# Fitting a minibinder to an AsnC/Lrp ligand-binding domain

An exposed strand beside a helix poses a mixed chemical problem. Backbone groups need hydrogen-bond partners, aromatic side chains need shelter from water, and nearby charges must stay solvated or find a counterpart. Here an 83-residue minibinder meets such a site on an AsnC/Lrp ligand-binding domain-containing transcription regulator from Alphaproteobacteria. Every structure and change in binding below is a computer prediction rather than an experimental observation.

Target sequence: MICDYVALLDARAVDRRTTVFVEISLSGQADETLAAFEREVSRIPDVLECHLMAGTADYLLKVAAADTDDFARIHRKYLATLPGVAQLQSSFALRTVFKTTALPL

Starting binder: GIDVTVTPIELDGETFLRIDFKDAKNIDDVVASEKEDGLRFLFVDKNNNEYFVDIPDKKGKGYYTLAEVKEAAKEAMEAVLAQ

Predicted structure:
Amino acid sequence: MICDYVALLDARAVDRRTTVFVEISLSGQADETLAAFEREVSRIPDVLECHLMAGTADYLLKVAAADTDDFARIHRKYLATLPGVAQLQSSFALRTVFKTTALPL
Amino acid sequence: GIDVTVTPIELDGETFLRIDFKDAKNIDDVVASEKEDGLRFLFVDKNNNEYFVDIPDKKGKGYYTLAEVKEAAKEAMEAVLAQ
């Protein structure tokens, strides 16, 4: 059964954006460096999640982007200016074919 | 030739791709998405310059294997490096 009121409340029901995961390595581990990075990331509307990863203090960002052109906009406007970044590496889907939440395939 | 690795990563029941290039000296990151007639690659270099390359879908079947993504990525990077 499809929940009709959830579809009306969830604008993502019409959203064709996909997820790009961005792994970020910082140049330093000082508390001030981490705080500055986290502060600026929190202001990026296209970043849905930001996780401090165990070990080397790398971050994992969950970024919503419609396609490569949209990701280029996000990168140019926001990611390229994040403080302390030494390396970025993205993981992406070409498109989402389908999802199932009911049963394993 | 250009050494390309395509690594599938499973996250929350979905497959995501990470593409790595060996010896692509100034290229910092790569992302791609399916477009109407193929794949559109974005390469970003260390100076934040952006390079878009479109690789047509030569088979027209509407899906890609990992080998096909790898071949398309290699072709796209060759086009960037030829500039």
């Amino acid at each position: 059964m499809i929940c009709d009121y959830v579809a009306l409340l969830d604008a993502r029901a019409v959203d064709r954006r996909t997820t790009v995961f961005v792994e970020i390595s910082l140049s330093g581990q000082a508390d001030e460096t981490l705080a500055a990075f986290e502060r600026e990331v929190s202001r990026i509307p296209d970043v849905l999640e930001c996780h401090l990863m165990a070990g080397t203090a790398d971050y994992l960002l969950k970024v919503a982007a419609a396609d490569t052109d949209d990701f280029a906009r996000i990168h140019r406007k926001y990611l390229a200016t994040l403080p302390g970044v030494a390396q970025l590496q993205s993981s992406f889907a070409l498109r989402t074919v389908f999802k199932t939440t009911a049963l394993p395939l | 030739g250009i050494d390309v690795t395509v690594t599938p990563i499973e996250l929350d029941g979905e497959t995501f791709l990470r593409i790595d290039f060996k010896d692509a000296k100034n290229i910092d990151d790569v992302v791609a998405s399916e477009k109407e007639d193929g794949l559109r690659f974005l390469f970003v270099d260390k100076n934040n310059n952006e390079y878009f390359v479109d690789i047509p879908d030569k088979k027209g079947k509407g899906y890609y294997t990992l080998a096909e993504v790898k071949e398309a990525a290699k072709e796209a990077m060759e086009a960037v490096l030829a500039q």

Each design is made from, and compared with, the best so far, called the incumbent. Swapped residues always belong to the binder.

## The paired strand and its surroundings

With phenylalanine in place of Leu11, aspartate in place of Arg18 and tyrosine in place of Asn48, predicted affinity falls. The original residues touch the target's Phe21, Gln89, and His75 and Ala80, respectively. The variant cannot be placed reliably, so its contacts are unknown, and no single swap can be blamed.

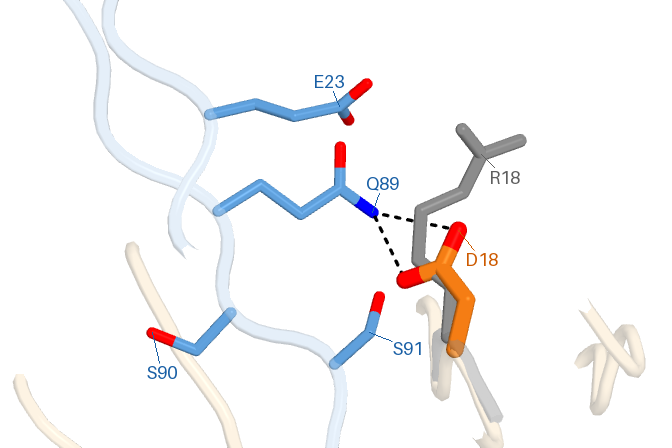
Aspartate (orange) in place of Arg18 (gray), near the target's Glu23, Gln89, Ser90 and Ser91 (blue). Here and below, any dashes link polar atoms that lie close in one sampled model; the description keeps to bonds found in a majority of the models.

Threonine in place of Ser33, phenylalanine in place of Leu39 and isoleucine in place of Tyr64 are together predicted to diminish binding sharply. In the incumbent, Ser33 hydrogen-bonds to the target's Thr68, while Leu39 and Tyr64 rest against its Leu94. The new shapes may fit either patch poorly, but no dependable pose emerges to tell us.

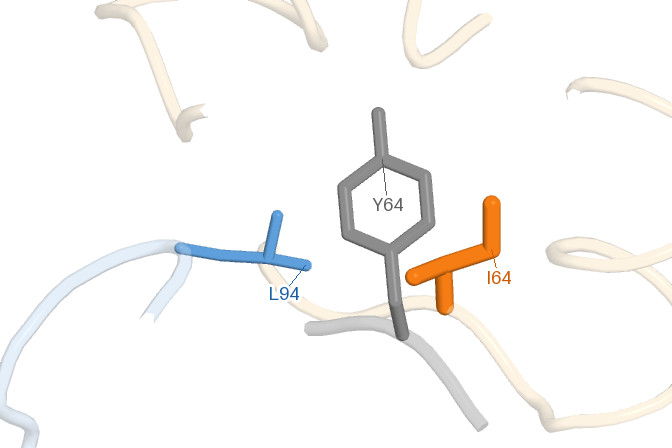
Isoleucine in place of Tyr64 beside the target's Leu94, with the variant overlaid on the earlier pose.

Alanine in place of Ser33, on its own, is predicted to bind far more weakly. The serine lies against the target's Asp67 and hydrogen-bonds to both the backbone and side chain of Thr68. Alanine lacks the hydroxyl, which probably explains why the pose becomes uncertain. Threonine kept a hydroxyl in the previous design, but it added bulk and came with other swaps.

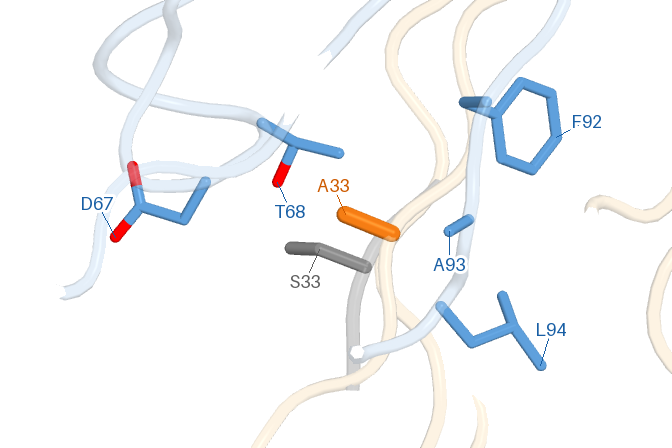
Alanine in place of Ser33 near the target's Asp67 and Thr68, overlaid on the earlier pose.

Predicted affinity falls steeply with tyrosine in place of Arg18, arginine in place of Phe52 and aspartate in place of Gly62. Phe52 had covered Thr68, Asp69 and Ala72 on the target's helix, Arg18 had touched its Gln89, and the backbone of Gly62 had hydrogen-bonded to its Arg95. Lost aromatic cover or a strained loop could contribute, though the model offers no trustworthy arrangement.

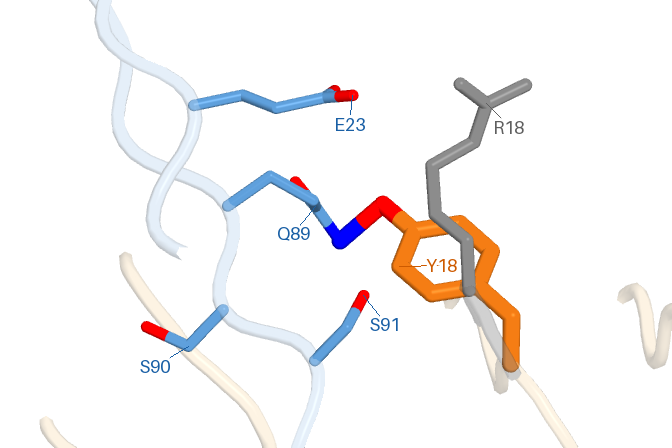
Tyrosine in place of Arg18, with the target's Glu23, Gln89, Ser90 and Ser91.

A design with glutamine in place of Leu17, phenylalanine in place of Arg18 and glutamine in place of Leu39 is predicted to bind much more weakly. Both leucines normally shelter the target's Leu94, and Leu17 also pairs backbone to backbone with its Phe92. Polar amides plausibly suit this greasy patch badly, but the pose is unresolved, and the swap beside the target's Gln89 could also matter.

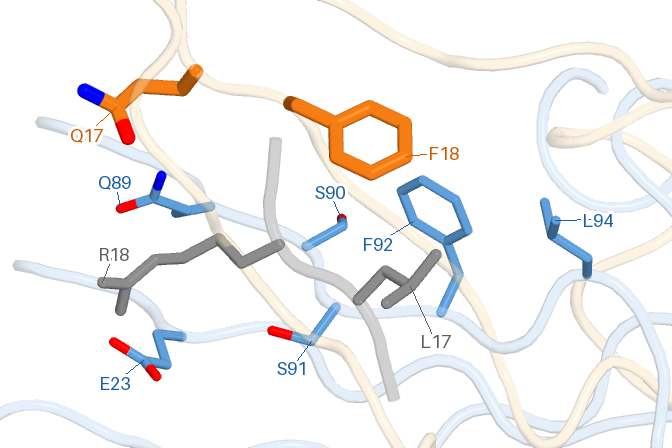
Glutamine in place of Leu17 and phenylalanine in place of Arg18, overlaid on the earlier pose near the target's Gln89, Phe92 and Leu94.

Leucine in place of Asp29 is predicted to diminish binding. The aspartate lies along the target's Gln89 and Ser90, hydrogen-bonding to the serine's backbone and side chain. Leucine is similar in size but its side chain cannot make those bonds, a likely reason that the design has no reliable pose. The starting binder remains the incumbent.

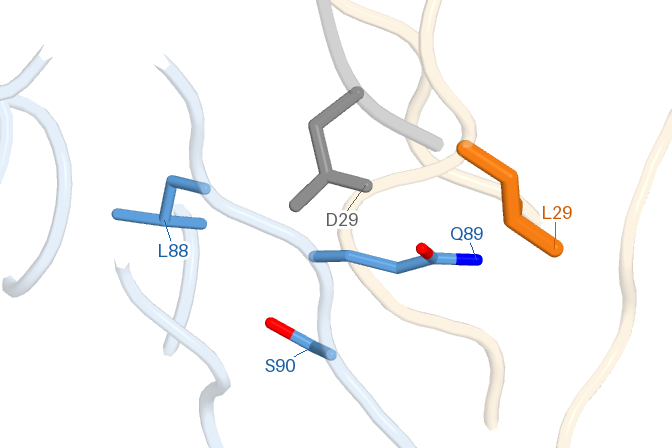
Leucine in place of Asp29, next to the target's Leu88, Gln89 and Ser90.

## The helix face and the strand's far end

Glutamine in place of Arg40 is predicted to boost binding, and this design becomes the incumbent. Arginine formed a salt bridge with the target's Asp69 and a hydrogen bond from its own backbone to Thr68. Glutamine gives up the bridge but still bonds to Thr68, while the binder's Asn48 and Glu50 lose touch with the target's His75 and Ala72. The contacts alone do not explain the gain, although exposed salt bridges often contribute little because water competes for both charges.

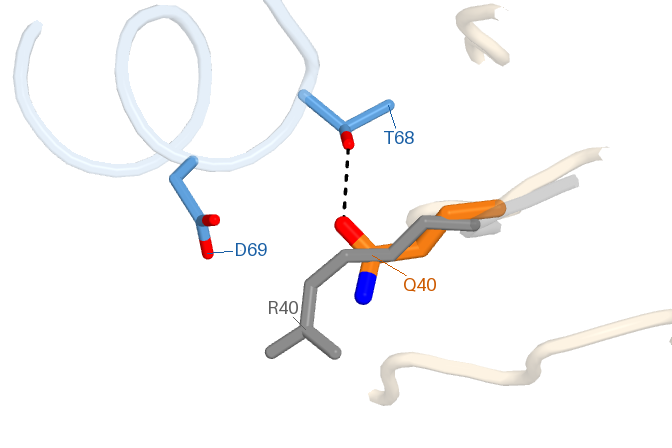
Glutamine in place of Arg40, facing the target's Thr68 and Asp69.

With aspartate in place of Thr15, asparagine in place of Leu17 and alanine in place of Thr65, predicted affinity falls a long way. In the incumbent, Leu17 nestles against the target's Phe92, Leu94 and Phe98, Thr15 touches Phe98, and Thr65 has no lasting partner. The variant's position is uncertain. A polar residue at 17 is again a suspect, and again not the only one.

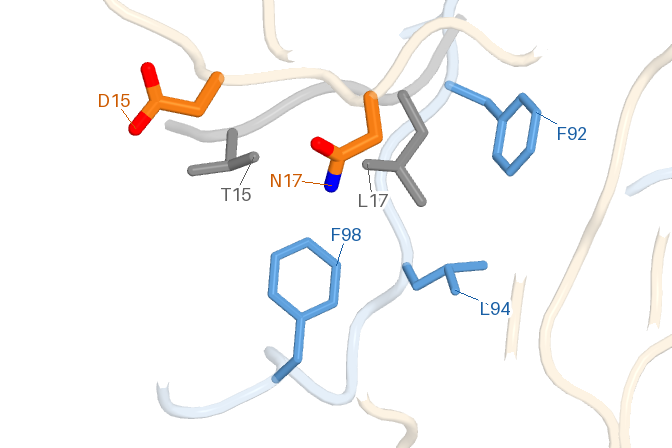
Asparagine in place of Leu17 and aspartate in place of Thr15, overlaid on the earlier pose by the target's Phe92, Leu94 and Phe98.

Phenylalanine in place of Leu42 leaves predicted affinity essentially unchanged and is not kept. Either side chain covers the target's Thr68, Phe71 and Ala72. Elsewhere, the binder's Asp29 reaches the target's Leu88, while its Phe52 loses Thr68. This patch seems to accept a larger hydrophobic group without rewarding it.

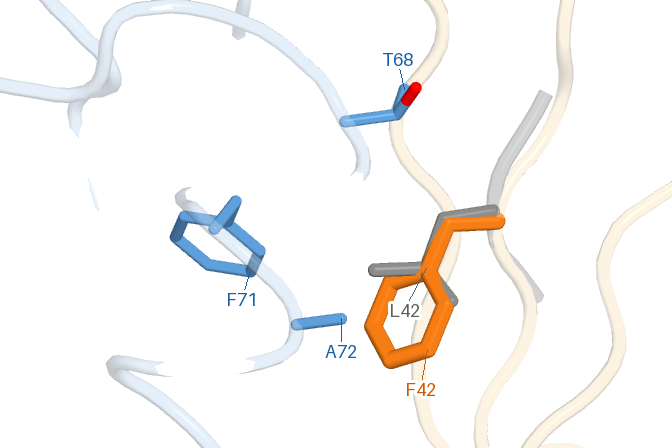
Phenylalanine in place of Leu42, against the target's Thr68, Phe71 and Ala72.

## Nonpolar patches on the sheet and helix

Isoleucine in place of Leu11 is predicted to bind more tightly and joins Gln40 in the incumbent. Both isomers touch the target's Phe21. The binder's Asn48 and Glu50 regain their helix contacts, while its Asp12 loses a salt bridge to the target's Lys62. Isoleucine branches close to the backbone and generally favors strands, so it may steady the binder's first strand.

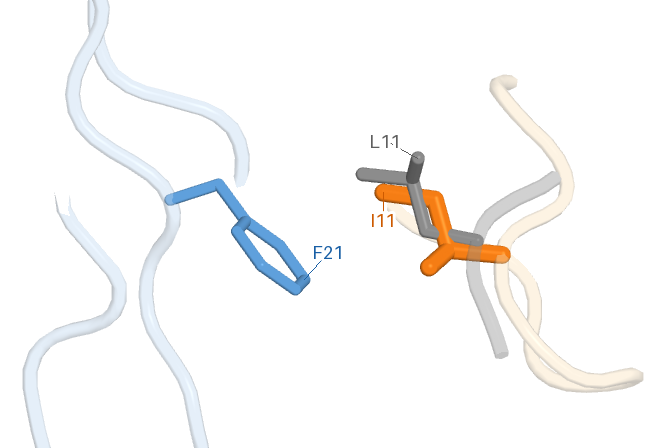
Isoleucine in place of Leu11, beside the target's Phe21.

On this background, phenylalanine in place of Leu42 makes no appreciable difference to predicted binding, so leucine stays. The ring meets the same Thr68, Phe71 and Ala72 on the target, and the recovered contacts of the binder's Asn48 and Glu50 disappear.

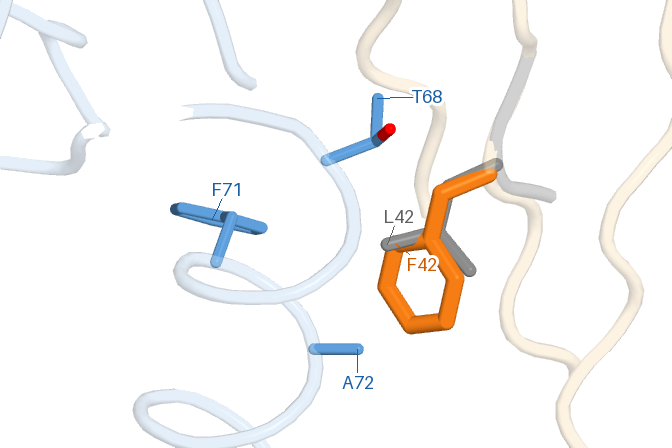
Phenylalanine in place of Leu42, shown with the target's Thr68, Phe71 and Ala72.

Predicted affinity holds about level with leucine in place of Asp28, and the swap is set aside. Aspartate only grazes the target's Leu88, whereas leucine settles against it. However, the binder's Asp29 loses the target's Gln89, and Asn48 and Glu50 again lose their hold on His75 and Ala72. These changes may offset one another.

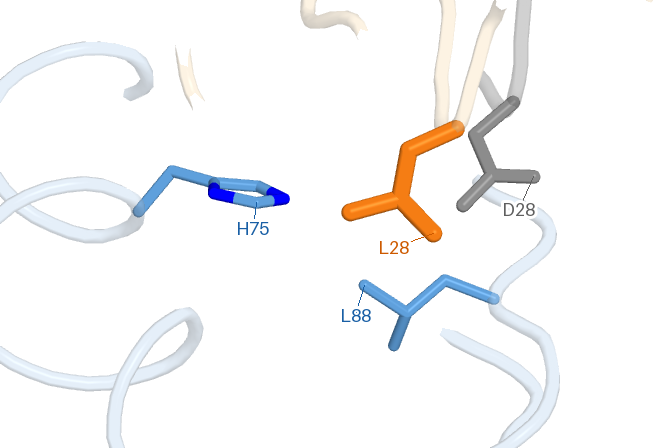
Leucine in place of Asp28, near the target's His75 and Leu88.

Isoleucine in place of Phe16, glutamate in place of Gln40 and phenylalanine in place of Leu42 are predicted to diminish binding greatly. Phe16 had spread across the target's Thr19, Phe21, Ser91, Phe92 and Ala93, a surface isoleucine may be too small to cover. Glutamate could put a negative charge near the target's Asp69. Since Phe42 alone is neutral, these are the likelier causes, but there is no credible pose to check.

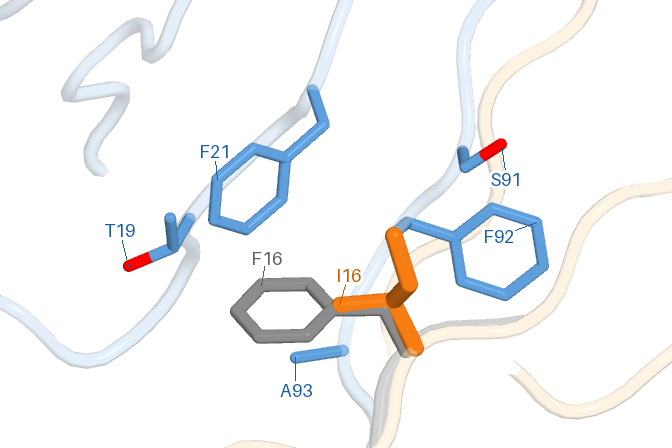
Isoleucine in place of Phe16, with the target's Thr19, Phe21, Ser91, Phe92 and Ala93.

## The segment beyond the target's strand

Serine in place of Thr65 is predicted to bind far more weakly. Threonine only brushes the target's Val97 and Phe98, and serine keeps no consistent contact. The binder shifts, its Glu34 stops leaning on the target's Arg95, and the Asn48 and Glu50 contacts with His75 and Ala72 lapse. So faint an original contact hardly explains the loss; the methyl group may support the binder's own loop.

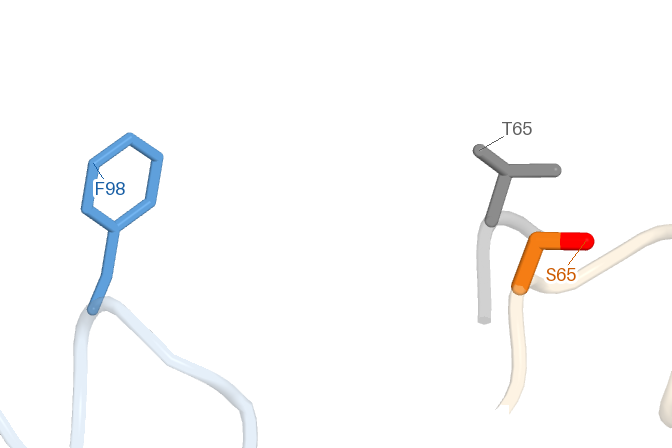
Serine in place of Thr65, near the target's Phe98.

Predicted affinity falls with isoleucine in place of Glu14. Both residues merely skim the target's Ala93. The binder's Glu34 trades hydrogen bonds to the target's Thr96 and Arg95 backbone for backbone pairing with Leu94 and a salt bridge to Arg95, while the binder's Tyr64 gains contact with Leu94. This reshuffling gives no clear reason for the decline, and the incumbent stands.

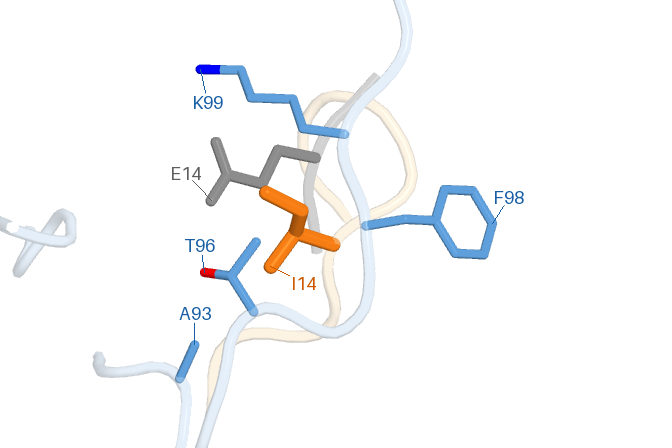
Isoleucine in place of Glu14, near the target's Ala93, Thr96, Phe98 and Lys99.

## Around the target's Phe92

Tyrosine in place of Phe16, leucine in place of Ile19 and phenylalanine in place of Leu42 are together predicted to boost binding, and all enter the incumbent. Tyr16 and Phe42 cover the same target residues as their predecessors. Leu19 still touches the target's Phe92 and adds a hydrogen bond from its backbone to Gln89, while the Asn48 and Glu50 contacts with His75 and Ala72 drop away. The new bond may help, but the gain belongs to the combination.

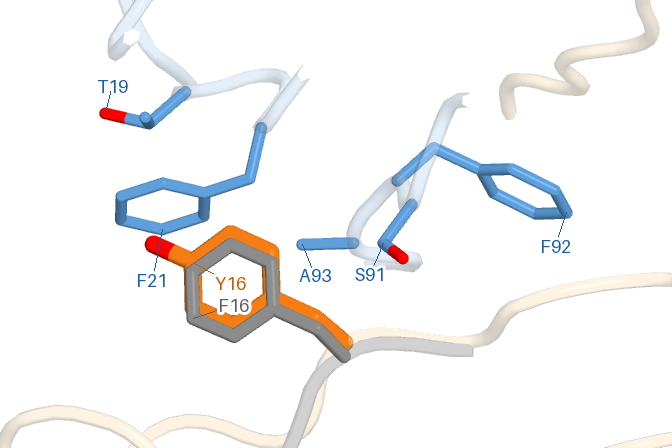
Tyrosine in place of Phe16, over the target's Thr19, Phe21, Ser91, Phe92 and Ala93.

Alanine in place of Val31 makes predicted affinity fall sharply and is not kept. Valine touches the target's Phe71 and Phe92, linking helix and strand. Trimming its methyl groups probably leaves a gap beside those rings, and the model no longer settles on a pose.

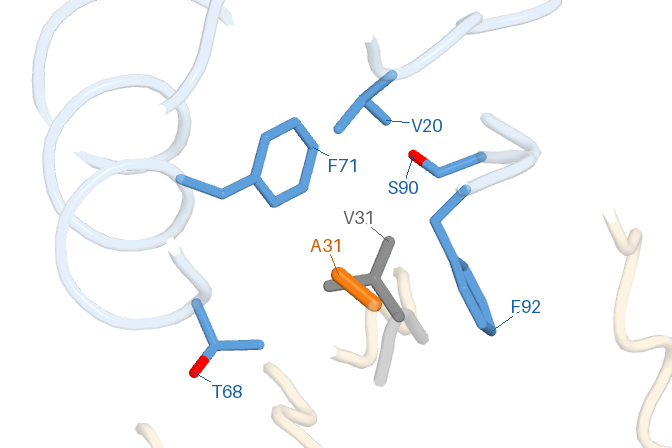
Alanine in place of Val31, among the target's Val20, Thr68, Phe71, Ser90 and Phe92.

## What this target wants

The best design carries Ile11, Tyr16, Leu19, Gln40 and Phe42. It has a confidently modelled interface and is predicted to bind far more tightly than the starting binder.

Final binder: GIDVTVTPIEIDGETYLRLDFKDAKNIDDVVASEKEDGLQFFFVDKNNNEYFVDIPDKKGKGYYTLAEVKEAAKEAMEAVLAQ

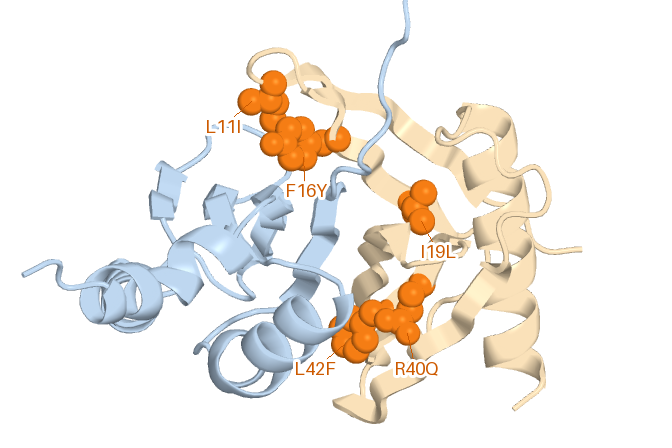
The final complex, with the target pale blue, the binder pale orange and side chains that differ from the start as orange spheres.

The predictions favor nonpolar cover centered on the target's Phe92. Single swaps support valine at binder position 31, against Phe71 and Phe92, and isoleucine at 11, against Phe21. Leucine or phenylalanine serves at 42. Combined swaps suggest, less firmly, aromatic rings at 16 and 52, leucine at 19, and leucines at 17 and 39 over the target's Leu94, with the backbone of 17 paired to Phe92.

Around that core, the predictions favor compact hydrogen-bonding side chains: Ser33 and a neutral Gln40 for the target's Thr68, and Asp29 for its Ser90. They disfavor removing the polar groups at 29 and 33, shrinking Val31, and putting serine at 65 or isoleucine at 14, even though those two positions scarcely meet the target. Extra hydrophobic bulk at 28 or 42 brings no predicted gain by itself.